The most distinctive residue at this site was an arginine in a loop of the target, a positive charge set among greasy and neutral polar neighbors, with more arginines and a lysine close by. The target was a GATA-type domain-containing protein from Mesangiospermae, the largest group of flowering plants; GATA-type zinc fingers are best known for recognizing DNA. Its sequence, which may be one domain of a longer protein, was:

Target: MMTTTIGRKCQHCGADKTPQWRAGPYGPKTLCNACGVRYKSGRLVPEYRPACSPTFSSELHSNSHRKILEMRRVKQGMGMVVKHSLESG

The binder was a minibinder of 76 residues, and it began as:

Starting binder: SEFKKQKKQFKKDTKDTIKQHLAEQAKQGEKLGPSKKELKKIGDDFLDNFENNAKQTGDPKQARKDNLAQFKDVIQ

Here is the predicted structure of the unmutated complex.
């Protein structure tokens, strides 16, 4: 059964329809199925969104843990460059 | 039945996906993802999702495609 609860949205990805609501860091039935599985396995991070998530942005999110780590590396490198290369505003 | 056919295909698809994922993980030497046992448990969860979706929609072929894609999404 696909469940839609009035006003309920996944607290992580914003999905309002999911085959199963799962436990998350804020309590039972707070995450959609995909995010709940990620939480259970310790891989639910801010950059994760299921590919079909209503809040998915390819510049901010990925469904691949490897790509998320790569995005973080690039983001950290950009931050480092900004700190060292502040020569003009 | 179409449901039974798609359920059998879904089980095969998830087994193949797990094997491929573990092979890629071992090739890269990473320990960041779920173990084989955990992947099988995740696959069982998605089998339940497939069954619920197929019953709800009456379209087991689409339910298989959707749930396989979500399974592949989640284990990445």
């Amino acid at each position: 059964m696909m469940t839609t609860t009035i006003g309920r949205k996944c607290q992580h990805c914003g999905a309002d329809k999911t085959p199963q609501w799962r436990a998350g860091p804020y309590g039972p039935k707070t995450l959609c199925n995909a995010c709940g599985v990620r939480y259970k396995s310790g891989r639910l991070v801010p950059e994760y969104r299921p590919a079909c998530s209503p809040t998915f942005s390819s510049e901010l999110h990925s469904n691949s843990h490897r790509k998320i780590l790569e995005m973080r590396r690039v983001k950290q490198g950009m931050g480092m460059v900004v700190k060292h290369s502040l020569e003009s505003g | 039945s179409e449901f039974k056919k798609q359920k059998k295909q879904f089980k095969k698809d998830t087994k193949d996906t797990i094997k491929q994922h573990l092979a890629e993980q071992a090739k890269q030497g990473e320990k960041l993802g779920p173990s084989k046992k955990e992947l099988k448990k995740i696959g069982d969860d998605f089998l339940d999702n497939f069954e619920n979706n197929a019953k709800q929609t009456g379209d087991p072929k689409q339910a298989r495609k959707d749930n396989l894609a979500q399974f592949k999404d989640v284990i990445q």

The arginine is R22 of the target. P19 and Q20 share its loop, while N33, A34, V37, R38 and K40 lie on helices. Farther along come the loop residues N63 and S64 and the helical H65 and R66. All structures and binding effects here were computed, not measured: a model judged each change from the interface it predicted. Each step altered the template, meaning the best design so far, and a mutant replaced the template only if its predicted affinity was higher. For the starting binder, the model could not settle on how the two proteins fit together.

Step 1 combined E30S, in a loop of the binder, with N53Q, on its second helix. Predicted affinity decreased. Neither the template nor the mutant had a dependable pose, so no contact could be named as the cause, and the two mutations could not be told apart. The template stayed as it was.

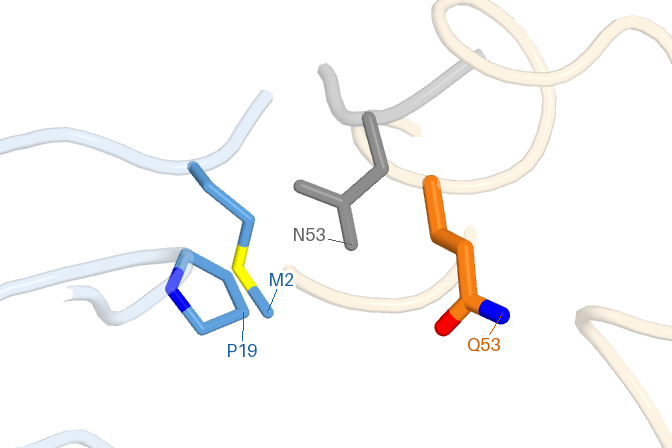
Close-up of N53Q near target residues M2 and P19, with the old side chain in gray, the new one in orange and the target's residues in blue. Here and below, any dashes link polar atoms that lie close in one sampled model; some don't hold up in repeat predictions, and the text doesn't count them.

Step 2 was D48E, on the binder's second helix, and it left predicted affinity essentially unchanged. The mutation kept the negative charge and lengthened the side chain. With the pose still unsettled, the model gave no reliable view of what either acid faced. The template was kept.

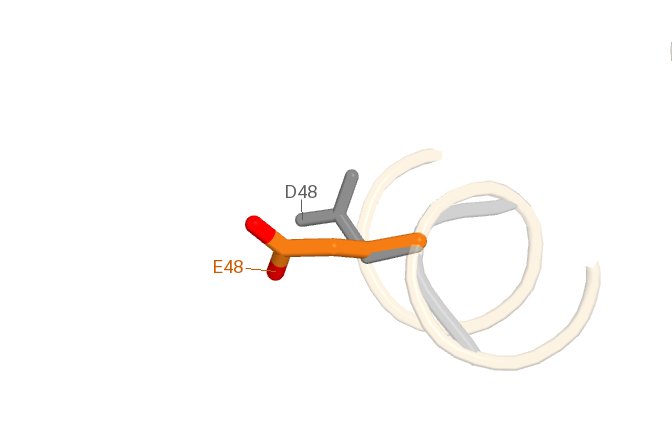
Close-up of D48E, with the old binder laid onto the new pose; no target residue is close enough to be drawn.

Step 3 was N49S, one position along the same helix, and it brought a large predicted gain. The model now showed a confident interface in which the binder's S49 sat against the target's Q20 and hydrogen-bonded to N33. The old contacts of N49 were never clear, so a direct comparison was impossible. Serine is smaller than asparagine yet still polar, which may have suited a close approach to these two polar residues. N49S became part of the template.

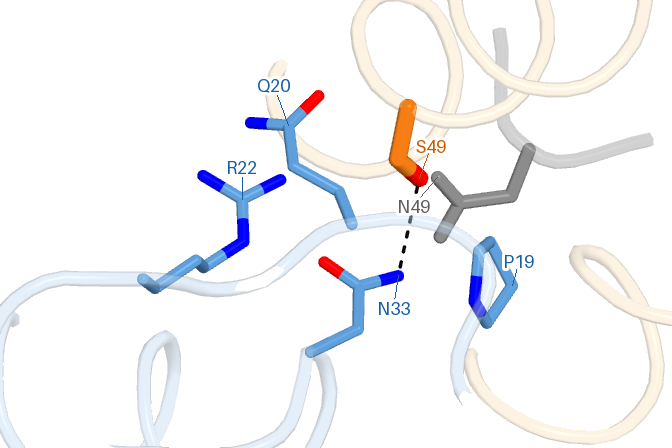
Close-up of N49S with target residues P19, Q20, R22 and N33.

Step 4 paired F46M with D48E, both on the second helix. Predicted affinity increased plainly. In the template, F46 had rested on the target's N33 and V37, and D48 had hydrogen-bonded to Q20. M46 kept only the V37 contact, while E48 formed a salt bridge with R22, and the binder's D45 now lay against K40. The longer acid probably helped by reaching the positive arginine, but the two mutations came together and the gain could not be divided between them. Both were carried forward.

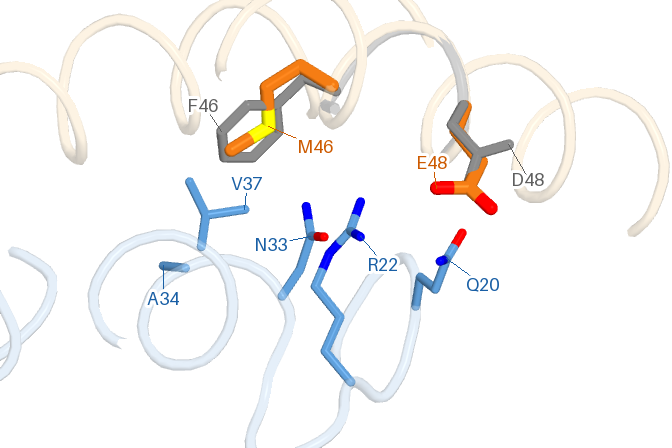
Close-up of F46M and D48E with target residues Q20, R22, N33, A34 and V37.

Step 5 joined E30F, in the loop, to D73E, on the binder's third helix. The result was a large predicted loss. E30 had paired its charge with the target's R66, and F30 hardly met that residue. E73 kept the hydrogen bonds of D73 to Y48 and N63 and its contacts with P50 and N63, but lost the bond to the backbone of A51. Elsewhere, S49 lost its bond to N33 and Q76 its contact with S64, while M46 gained a contact with N33 and D66 a bond to the backbone of M1. Both new side chains were larger, and one or both may have fitted poorly; the pair could not show which. The template did not change.

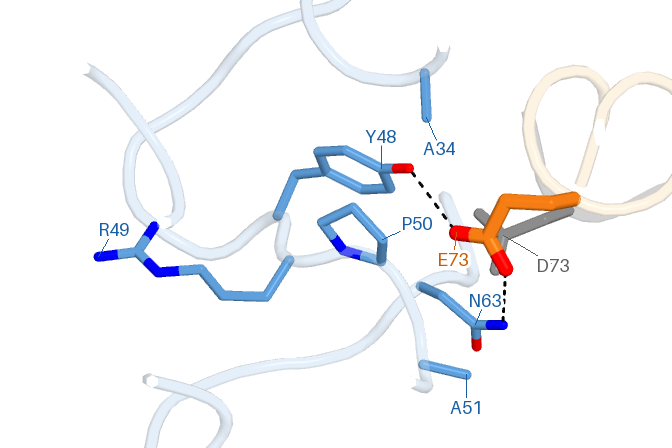
Close-up of D73E with target residues A34, Y48, R49, P50, A51 and N63.

Step 6 tested D45E/N53V, two positions on the second helix, and predicted affinity decreased. At position 45 the contacts looked intact: the backbone hydrogen bond to the target's R22 and the salt bridge with K40 remained, and E45 added a salt bridge with R22. At position 53, the side chain of N53 had bonded to the backbone of M1 and rested on P19; V53 kept only P19. Replacing a polar amide with a greasy side chain may explain the loss, although D45E could have contributed. The template was retained.

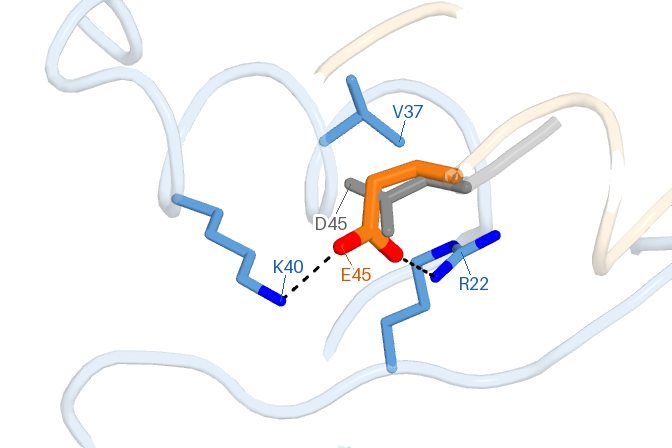
Close-up of D45E with target residues R22, V37 and K40.

Step 7 was Q76G, at the very end of the binder, and the predicted loss was large. Q76 had used its backbone to hydrogen-bond to the target's R38 and to the backbone of H65, while resting on N63 and S64. G76 kept only the H65 bond. Glycine has no side chain with which to cover N63 and S64, a likely part of the cost. The template went on without this mutation.

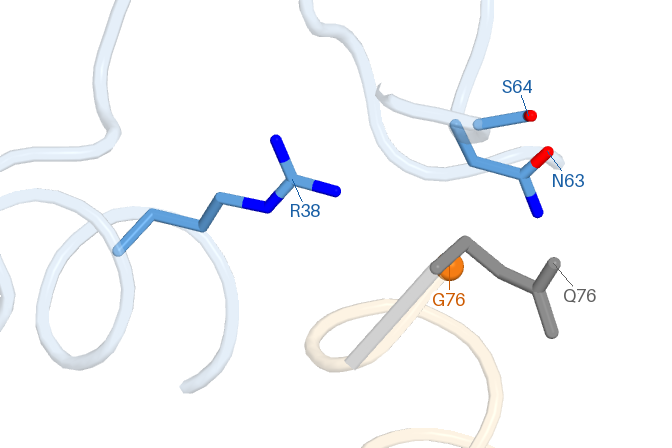
Close-up of Q76G with target residues R38, N63 and S64.

Step 8 brought together T57I, on the second helix, and N67H, on the third. Predicted affinity fell sharply. T57 had touched the target's M1, whereas I57 held no lasting contact; H67 still rested on P19, as N67 had. The wider interface also changed: D45 left K40, M46 left V37 and E48 lost its salt bridge with R22, with only a Q70 contact to A34 gained. The bulkier side chains may have disturbed the fit, but neither could be blamed alone. The template remained in place.

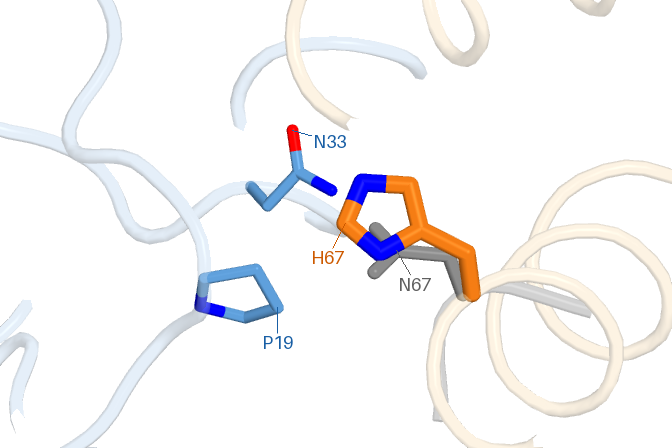
Close-up of N67H with target residues P19 and N33.

Step 9 combined E48H with Q76H, and a large predicted loss followed. E48 had formed a salt bridge with the target's R22; H48 merely brushed Q20. At the binder's end, H76 still touched N63 and S64 and kept the backbone bond to H65, but lost the one to R38. E30 and D45 also drew away from R66 and K40, while M46 gained N33. Histidine cannot supply the negative charge that R22 had met, a probable contributor, though Q76H may have added to the loss. Neither mutation was kept.

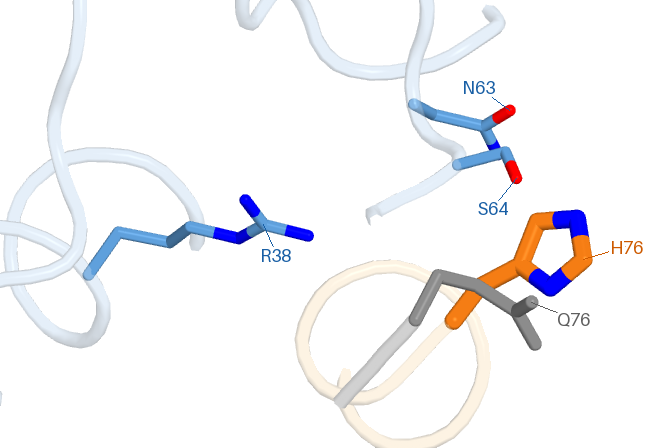
Close-up of Q76H with target residues R38, N63 and S64.

Step 10 was E30S alone, and predicted affinity held steady. E30 had rested on the target's R66 and formed a salt bridge with it; S30 had no stable contact with the target. The model evidently placed little value on this charge pair, perhaps because it added little to the rest of the interface. With no gain to carry forward, E30 stayed in the template.

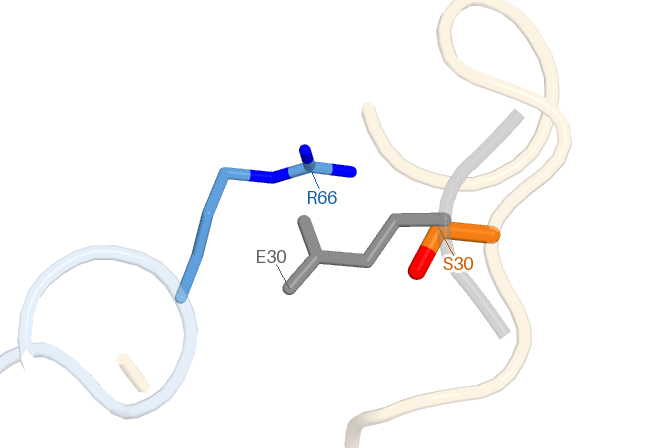
Close-up of E30S with target residue R66.

Step 11 was Q76D, and predicted affinity dropped by a large amount. D76 preserved both backbone hydrogen bonds, to the target's R38 and H65, and still touched S64. What it lost was the contact with N63. Aspartate is shorter than glutamine and probably covered less of this surface. The template was left unaltered.

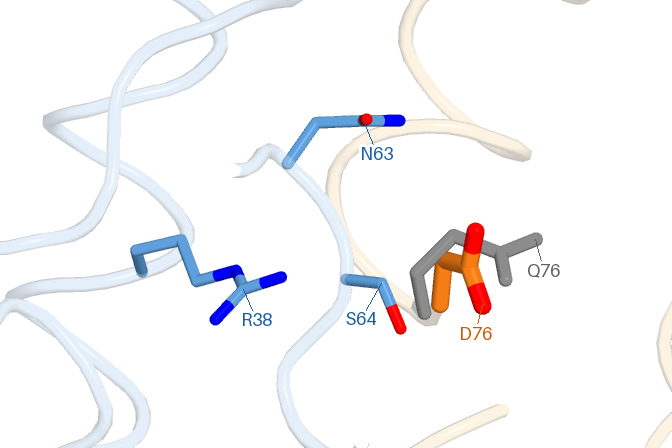
Close-up of Q76D with target residues R38, N63 and S64.

Step 12 paired D73E with Q76N, and the model predicted a large loss. E73 retained every listed contact of D73, including the bond to the backbone of A51. N76 kept the backbone bonds to the target's R38 and H65 and the contact with S64, and its side chain gained a bond to the backbone of N63, though it no longer rested on that residue. N53 and N67 also moved off P19. The shorter side chain at 76 may have mattered, but these contacts did not fully account for so large a drop, and the mutations were not separated. Neither entered the template.

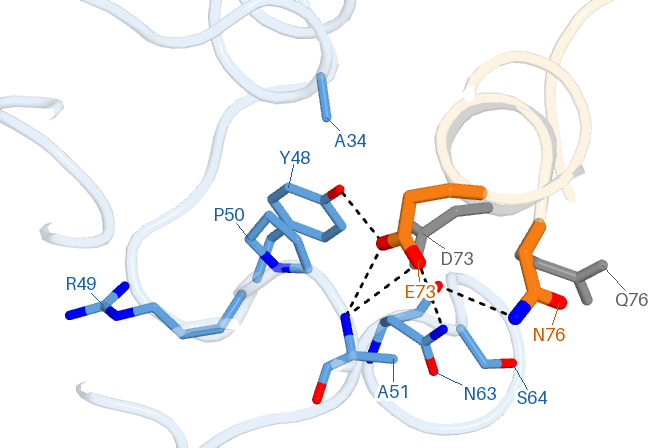
Close-up of D73E and Q76N with target residues A34, Y48, R49, P50, A51, N63 and S64.

Step 13 joined E30S to N52A, the latter on the second helix. Predicted affinity went down. S30 again lost the contacts with the target's R66, but that mutation alone had been neutral on this same template, so N52A was the likelier source of the loss. N52 had hydrogen-bonded to Q20, while A52 only grazed P19 and Q20. Alanine has no polar side-chain group to replace that bond. N67 also left P19, and D73 left P50. The template was unchanged.

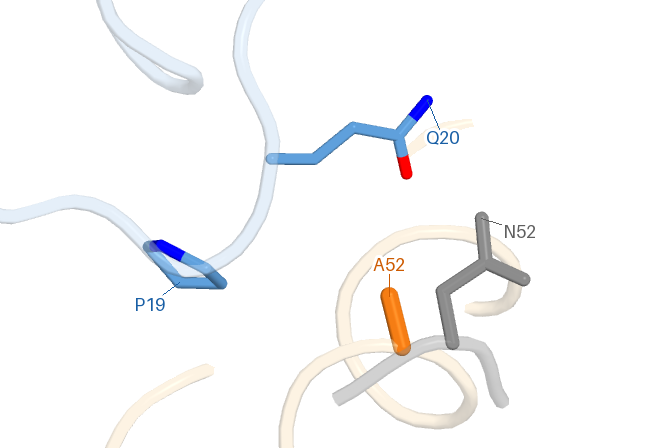
Close-up of N52A with target residues P19 and Q20.

Step 14 was N53Q by itself, and predicted affinity increased plainly. Its own contacts did not explain why: Q53 still rested on the target's P19 but lost N53's bond to the backbone of M1. Nearby, E48 gained a hydrogen bond to Q20, and N52 exchanged its bond to Q20 for one to the backbone of P19. Some contacts with R66, from Q28 and E30, disappeared. The longer amide may have allowed a better arrangement of the helix's neighboring side chains. N53Q joined the template, in contrast to step 1, where it was tested with E30S on an unsettled pose.

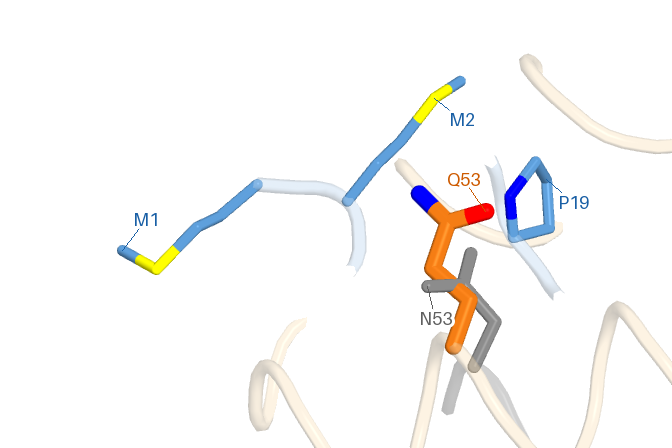
Close-up of N53Q with target residues M1, M2 and P19.

Step 15 tested T57V/V74L, on the second and third helices. A large predicted loss resulted, even though both positions kept their listed contacts: V57 with the target's M1, and L74 with A34 and V37, plus its backbone bonds to R38 and R43. Changes appeared elsewhere, as M46 left V37, D66 left M2 and N52 returned from P19 to Q20, while Q70 gained A34. Leucine's extra bulk may have strained a close fit, but the contacts did not settle the matter. The mutations were dropped.

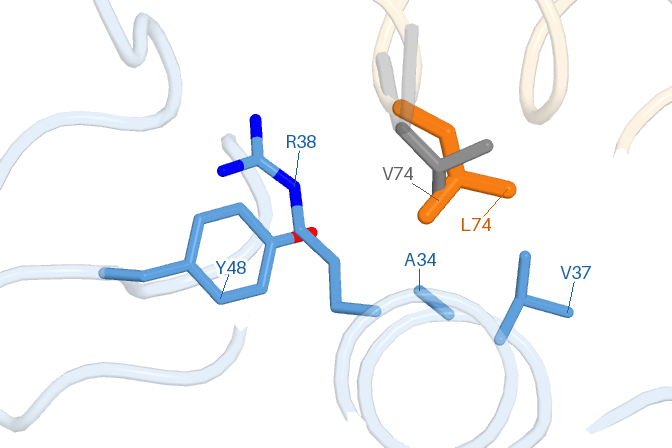
Close-up of V74L with target residues A34, V37, R38 and Y48.

Step 16 was E48K, and it caused a large predicted loss. E48 had hydrogen-bonded to the target's Q20, rested on it and formed a salt bridge with R22; K48 kept only a faint contact with Q20. Putting a positive lysine near a positive arginine probably replaced attraction with repulsion. N52, Q56 and T57 also lost contacts with P19, T3 and M1, while Q28 regained a bond to R66. The template kept E48.

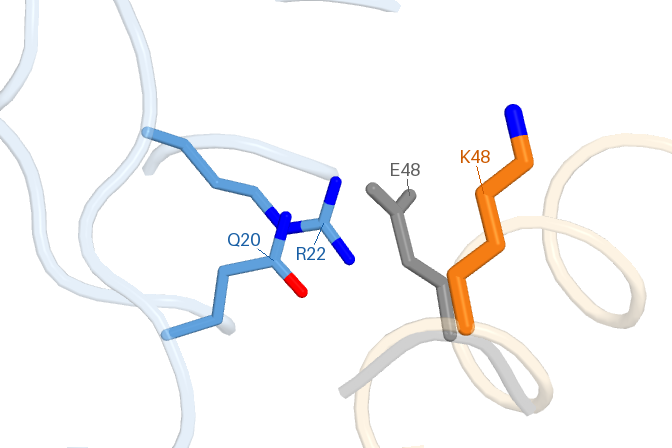
Close-up of E48K with target residues Q20 and R22.

The best design overall was therefore the template from step 14, carrying F46M, D48E, N49S and N53Q, all on the second helix. Its predicted affinity was far higher than that of the starting binder.

Final binder: SEFKKQKKQFKKDTKDTIKQHLAEQAKQGEKLGPSKKELKKIGDDMLESFENQAKQTGDPKQARKDNLAQFKDVIQ

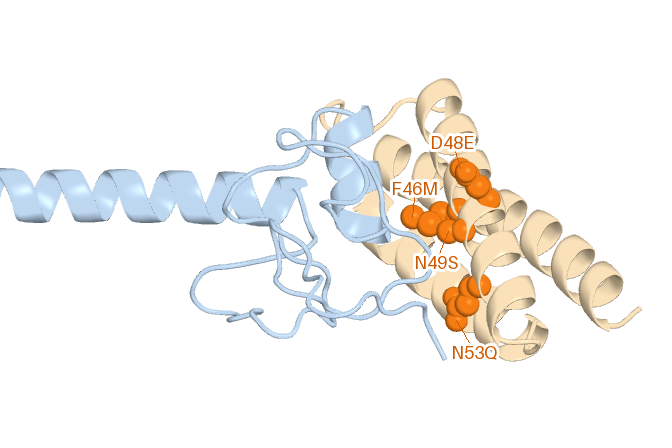
The whole final complex, with the target in pale blue, the binder in pale orange and the side chains that differ from the start shown as orange spheres.

Taken together, the predictions favored a binder whose second helix offered negative charge and compact polar groups, and whose third helix and tail fitted closely against the target. At position 48, a glutamate suited R22 and Q20; lysine was clearly unfavorable, and histidine fared badly in a pair. D45 met K40 with a matching charge. Position 49 favored a small polar serine near N33, position 52 a side chain able to hydrogen-bond, and position 53 a long amide, with greasy valine doubtful. At position 46, methionine worked against V37, but its share of the gain was never isolated.

On the third helix, D73 served the polar group formed by Y48, N63 and the backbone of A51, and V74 sat against A34 and V37. Enlarging either was followed by losses, though always alongside another mutation. T57 deserved similar caution, since isoleucine and valine both appeared only in losing pairs. At the tail, Q76 was the clearest position to leave alone: glycine and aspartate each cost much by themselves, and histidine and asparagine did no better in pairs. Position 30 was more forgiving, as losing its charge opposite R66 changed little, although phenylalanine there remained suspect. Above all, the predictions advised against placing positive charge beside R22, removing polar groups near P19 and Q20, or trimming the side chain that covered N63 and S64.